# Mutating a nanobody against ribosomal protein bS20

A lone tyrosine stands among arginines and lysines at this largely helical site on bS20, a protein of the bacterial small ribosomal subunit.

Target sequence: MANIKSSEKDIRRSEKRRRRNQAIKSQVRTYIRKFRQAAATTADQEEKVRLYRMAQKAIDKAVSKGVLKPNTGSRYKSRLAALL

Starting nanobody: QVQLVESGGGSVQAGGSLRLSCAASGNTFLIIAMGWFRQAPGKEREGVAALGTESGKTYYADSVKGRFTVSLDNAKNTVYLQMNSLKPEDTALYYCAASELDDPDTVFDPEEYDYWGQGTQVTVSA

Backbone model:
Amino acid sequence: MANIKSSEKDIRRSEKRRRRNQAIKSQVRTYIRKFRQAAATTADQEEKVRLYRMAQKAIDKAVSKGVLKPNTGSRYKSRLAALL
Amino acid sequence: QVQLVESGGGSVQAGGSLRLSCAASGNTFLIIAMGWFRQAPGKEREGVAALGTESGKTYYADSVKGRFTVSLDNAKNTVYLQMNSLKPEDTALYYCAASELDDPDTVFDPEEYDYWGQGTQVTVSA
Repeated sequence: MANIKSSEKDIRRSEKRRRRNQAIKSQVRTYIRKFRQAAATTADQEEKVRLYRMAQKAIDKAVSKGVLKPNTGSRYKSRLAALL
Repeated sequence: QVQLVESGGGSVQAGGSLRLSCAASGNTFLIIAMGWFRQAPGKEREGVAALGTESGKTYYADSVKGRFTVSLDNAKNTVYLQMNSLKPEDTALYYCAASELDDPDTVFDPEEYDYWGQGTQVTVSA
């Protein structure tokens, strides 16, 4: 008889990891959007720099966790820096 | 707050061509990737072609390589899908989608797309 408890544990662990990865990438989206909106609509340089740093942090975390490849993360940061 | 409107669908015989258009409006400065998905009756939505709006990189599903071409008119915020050598299996409802990220590893994952059009029907008869 197959070990149903082990299989159910593996399914739950896989789903938890998937949800964590999605949350990390969602955070990247959120801070990139906030910065790009600020860069397009505000003259307040302090707010733009603050949001830029938050986006950098989110991208770096995603790369560190393996959610984004390093080259992808670098490309995102370069795109944001061009809008400062 | 981005709106996508597809056009150009219709009926065509096998071997024919169609060009789909997708016009983006609203906060289009948020869009970094645009793509085409399709869904045949009883099937899951699948990626067809995609394009990074700043990188210019294009991506194609294996089933359409060599027959379909995705392109972008930046001035009009409009992406096109040129479909040549159409086959009956290309029959589907075609959706335009847009994303705030351009991740090559997930370019055909529908969950990676933030904005969606209502779809345009393409029907290819034998």

Nothing here is measured in a lab: the structures and the effect of every mutation are computed. Each trial builds on the best design so far and is compared with it. Numbering runs sequentially along each chain, following no antibody scheme.

## Trial 1: Asp102→Met

Q: The binder's CDR3 Asp102 forms salt bridges with target Arg75 and Arg79, plus a backbone hydrogen bond to Arg75. What does methionine do here?

A: Computed binding goes down sharply, and no reliable pose emerges. Losing the charge that pairs with both arginines is a likely cause.

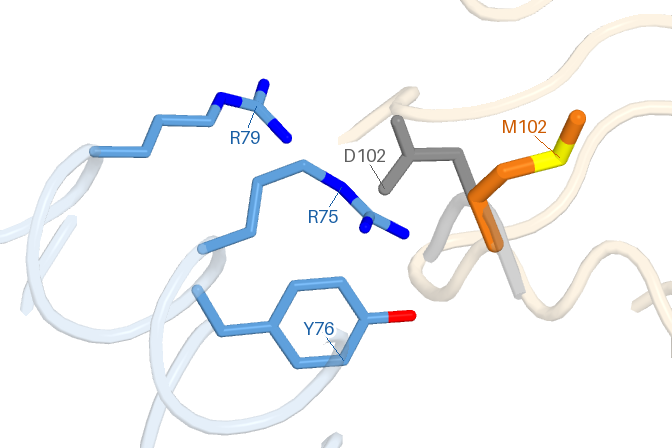
Asp102→Met, with the old side chain gray, the new one orange, and target Arg75, Tyr76 and Arg79 blue. The close-ups each come from a single predicted structure, whose polar contacts are dashed; the text goes by what most predictions agree on, which may be fewer bonds.

## Trial 2: Ser99→Trp

Q: Ser99, in CDR3, only grazes target Arg29. How does tryptophan compare?

A: The variant is expected to be a weaker binder. Its placement is uncertain, but the large ring may crowd the loop.

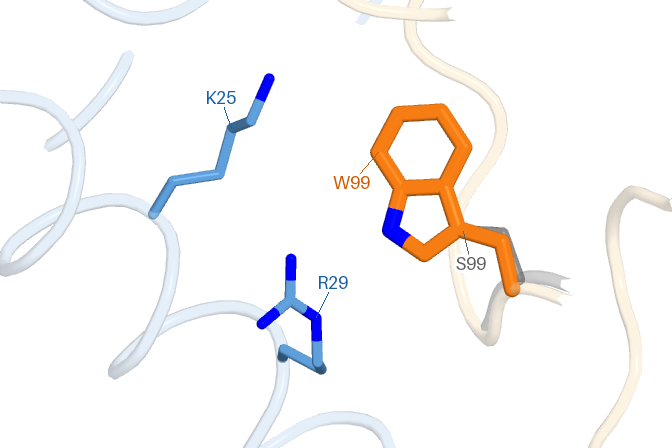
Ser99→Trp beside target Lys25 and Arg29.

## Trial 3: Asp103→Thr

Q: CDR3's Asp103 rests against target Lys25 in a salt bridge. What happens with threonine?

A: It is predicted to destabilize the complex greatly, leaving the docking unresolved. Lys25 probably needs a charged partner here.

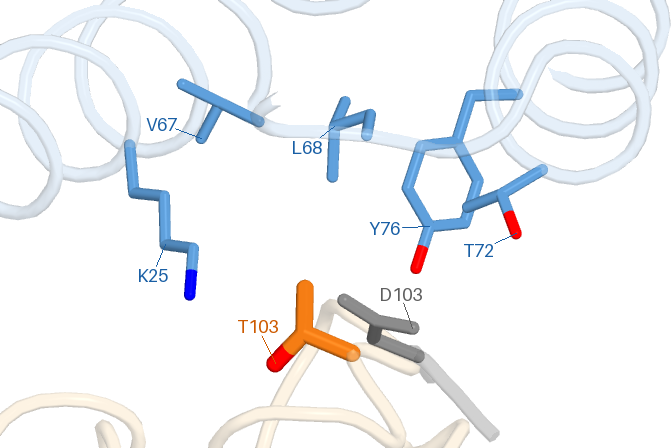
Asp103→Thr with target Lys25, Leu68 and Tyr76.

## Trial 4: Leu101→Ala

Q: Leu101, in CDR3, nestles against target Lys25, Arg29 and Tyr76. What if it shrinks to alanine?

A: Computed binding falls steeply, and the new contacts are unclear. A methyl group probably cannot fill the space between the tyrosine and those long side chains.

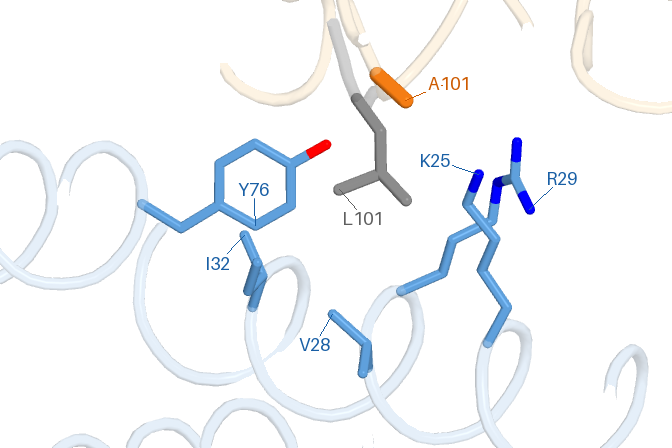
Leu101→Ala laid onto the earlier pose, near target Lys25, Arg29 and Tyr76.

## Trial 5: Asp103→Pro and Glu112→Tyr

Q: Both CDR3 acids pair with target Lys25, and Glu112 also holds Arg29 by a salt bridge and a backbone hydrogen bond. What do proline and tyrosine do together?

A: A much weaker binder is expected, with no dependable pose. Two charges vanish and proline may distort the loop, but the effects cannot be separated.

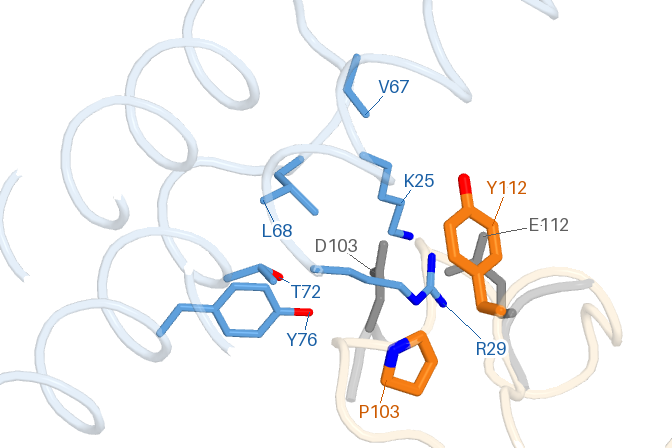
Asp103→Pro and Glu112→Tyr laid onto the earlier pose, near target Lys25 and Arg29.

## Trial 6: Asp103→Asn

Q: What if Asp103, the partner of target Lys25, becomes asparagine?

A: Computed binding drops a long way, and the docking is uncertain. Asparagine has nearly aspartate's shape but is neutral, which points to charge as the requirement.

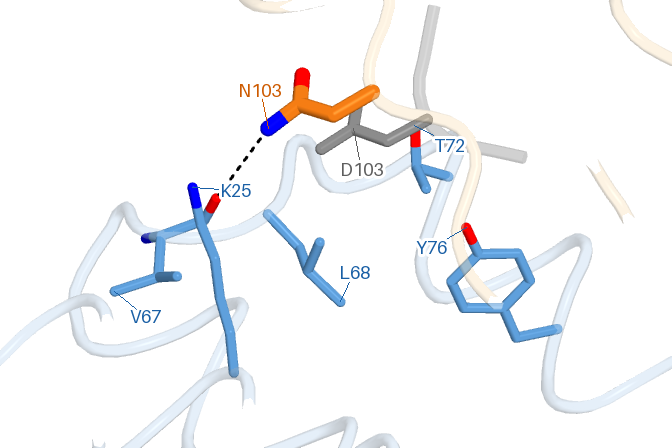
Asp103→Asn with target Lys25, Leu68 and Thr72.

## Trial 7: Leu30→Ile

Q: CDR1's Leu30 lightly brushes target Arg33, Arg36 and Gln37. How does its isomer fare?

A: Isoleucine is predicted to destabilize the complex. It brushes only the arginines. Binder Glu111 gains contact with target Arg18, but binder Phe29, Ile32 and Glu100 lose packing against Ala40, Arg79 and Arg33, respectively. Branching nearer the backbone may shift CDR1.

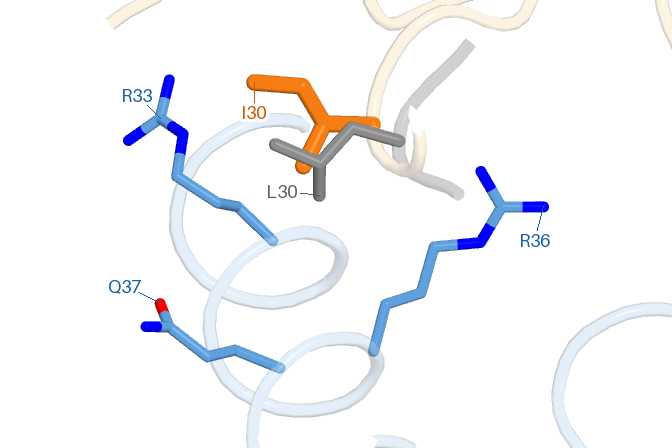
Leu30→Ile beside target Arg33, Arg36 and Gln37.

## Trial 8: Ile32→His

Q: The binder's Ile32, in CDR1, leans on target Arg79. What does histidine change?

A: The result is expected to be a far weaker binder, and it cannot be placed reliably. A rigid, mostly neutral ring may fit poorly beside the arginine.

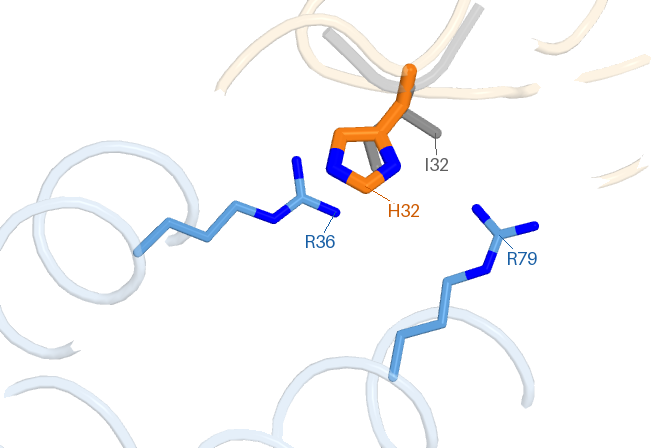
Ile32→His near target Arg36 and Arg79.

## Trial 9: Glu112→Trp

Q: Glu112 bridges target Lys25 and Arg29. What follows when it becomes tryptophan?

A: Computed binding goes down heavily, without a settled pose. Lost charge, added bulk or both could be responsible.

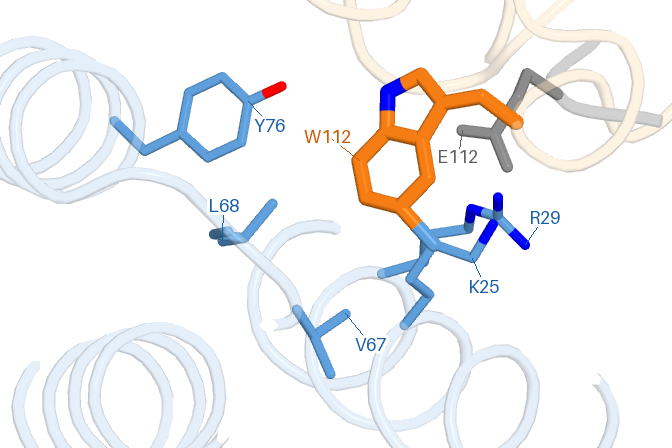
Glu112→Trp with target Lys25 and Arg29.

## Trial 10: Ile32→Gly and Glu100→Pro

Q: Binder Ile32 touches target Arg79, while CDR3's Glu100 forms a salt bridge with target Arg33. What do glycine and proline bring?

A: The pair is predicted to destabilize the complex severely, and its contacts are uncertain. Both mutations remove interacting side chains and alter backbone flexibility, so either may be at fault.

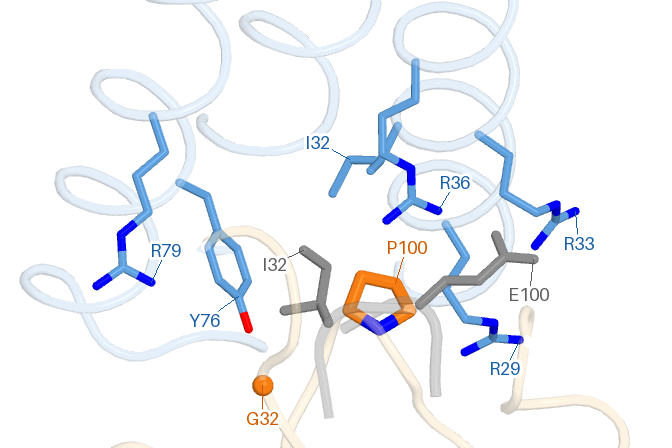
Ile32→Gly and Glu100→Pro near target Arg33, Arg36 and Arg79.

## Trial 11: Asp103→Tyr

Q: How does tyrosine perform where Asp103 meets target Lys25?

A: A much weaker binder is expected, with no convincing placement. Small and large neutral replacements fare alike, again suggesting that the charge matters.

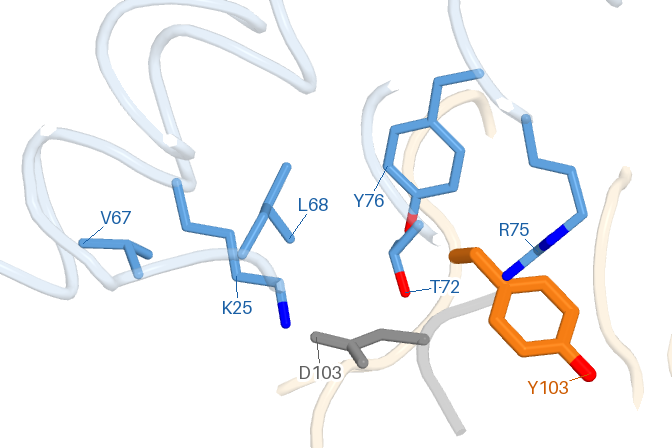
Asp103→Tyr laid onto the earlier pose, near target Lys25, Leu68 and Tyr76.

## Trial 12: Glu100→Val and Glu112→Asp

Q: Glu100 pairs with target Arg33, and Glu112 with Lys25 and Arg29. What happens with valine and a shorter acid?

A: Computed binding goes up, and both mutations are carried forward, the first changes to the starting design. Val100 gives up Arg33 to lie against Arg29, while Asp112 keeps only Lys25. Binder Asp109 and Glu111 gain contacts with target Gln22, and Glu111 takes over the backbone hydrogen bond to Arg29. CDR3 may sit more snugly, though neither mutation can be credited alone.

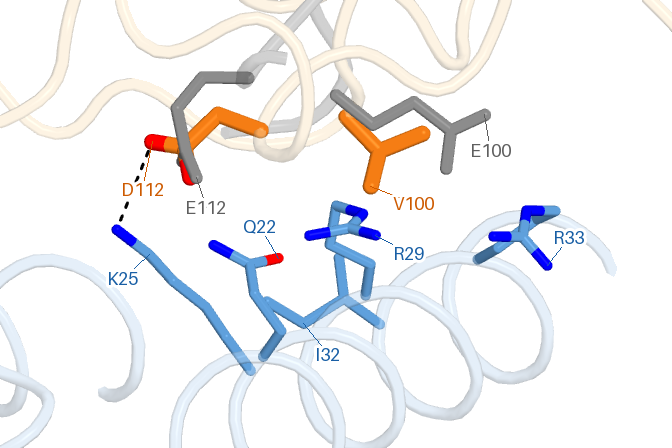
Glu100→Val and Glu112→Asp with target Gln22, Lys25, Arg29 and Arg33.

## Trial 13: Asp105→Ser

Q: CDR3's Asp105 forms a salt bridge with Lys69 in a target loop. What is the effect of serine?

A: It is predicted to destabilize the complex strongly. Ser105 makes no lasting target contact, and binder Asp102 loses a backbone hydrogen bond to target Tyr76. The salt bridge probably anchors this stretch of CDR3.

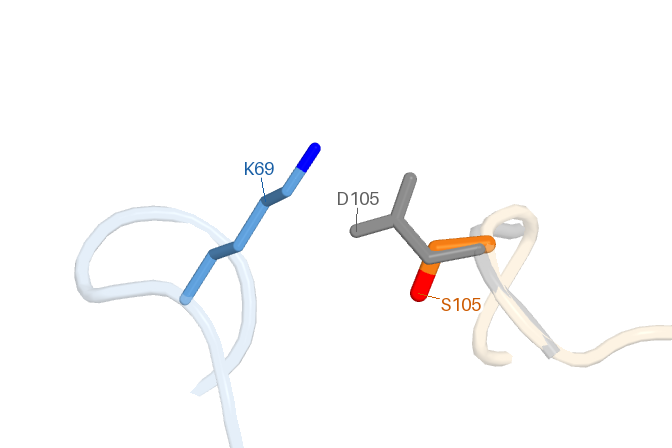
Asp105→Ser beside target Lys69.

## Trial 14: Ile32→Glu

Q: In the best design so far, binder Ile32 lies against target Arg36 and Arg79. What does glutamate do there?

A: This variant is expected to be a stronger binder, and the mutation is kept. Glu32 forms salt bridges with both arginines and sits against target Tyr76, hydrogen bonding to it. Elsewhere, binder Glu54 gains packing with Arg79, Asp103 reaches Leu68 and Asp112 pairs with Arg29, while Asp102 loses its bridges to Arg75 and Arg79. An acid between two positive charges plausibly outweighs that loss.

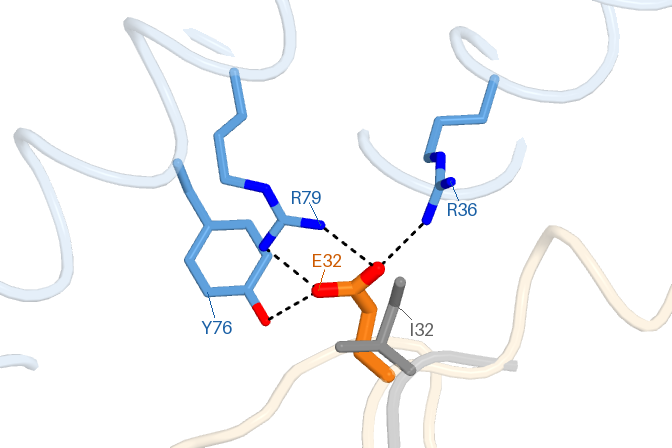
Ile32→Glu with target Arg36, Tyr76 and Arg79.

## Trial 15: Leu101→Arg

Q: Leu101 still contacts target Lys25, Arg29 and Tyr76. What if it becomes arginine?

A: Computed binding plunges, and no trustworthy pose remains. The positive charge is probably repelled, in a spot that seems to suit leucine's nonpolar bulk.

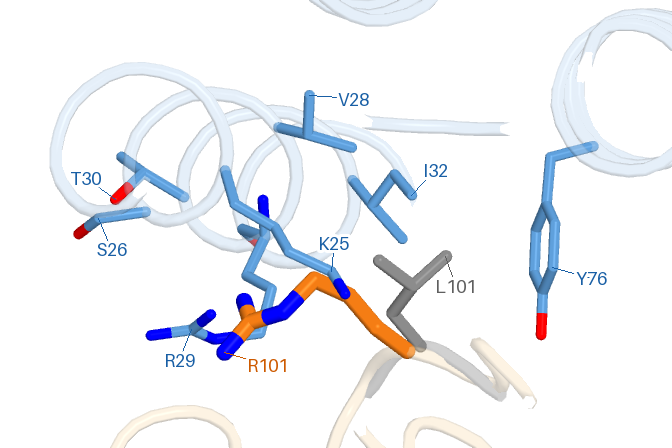
Leu101→Arg laid onto the earlier pose, near target Lys25, Arg29 and Tyr76.

## Trial 16: Glu111→Trp

Q: CDR3's Glu111 pairs with target Arg18, hydrogen bonds to Gln22 and makes a backbone hydrogen bond with Arg29. How does tryptophan compare?

A: Computed binding is essentially unchanged, so glutamate stays. Trp111 keeps the backbone bond and packing against Gln22 but loses the salt bridge and the other hydrogen bond, suggesting that those two are dispensable.

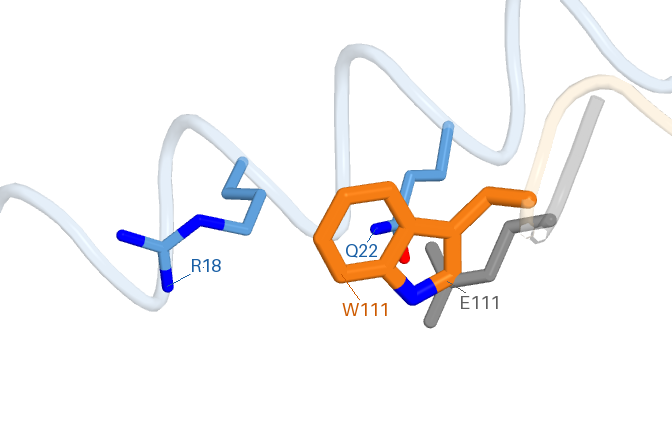
Glu111→Trp beside target Arg18 and Gln22.

## The design with Ile32→Glu, Glu100→Val and Glu112→Asp

The best design overall comes from trial 14. It is expected to be a far stronger binder than the start, with a confidently modelled interface.

Final sequence: QVQLVESGGGSVQAGGSLRLSCAASGNTFLIEAMGWFRQAPGKEREGVAALGTESGKTYYADSVKGRFTVSLDNAKNTVYLQMNSLKPEDTALYYCAASVLDDPDTVFDPEDYDYWGQGTQVTVSA

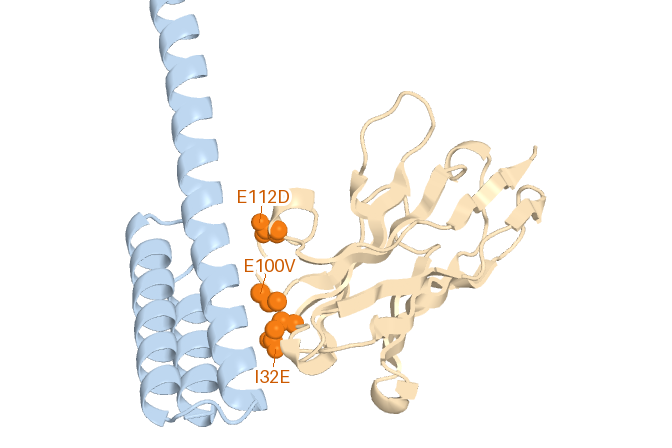
The final complex, with the target pale blue, the binder pale orange and the mutated side chains as orange spheres.

The predictions favor well-placed acids around a small nonpolar patch. Binder Glu32 serves target Arg36, Tyr76 and Arg79, Asp103 and Asp112 serve Lys25, and Asp105 serves Lys69. Leu101 supplies nonpolar packing, with Val100 alongside. Asp102 is favored over methionine, although its final contact is a backbone hydrogen bond, and position 111 tolerates a large neutral ring.

They argue against neutralizing positions 103 or 105, shrinking Leu101 or making it positive, swapping Leu30 for isoleucine, and placing rings at 32, 99 or 112.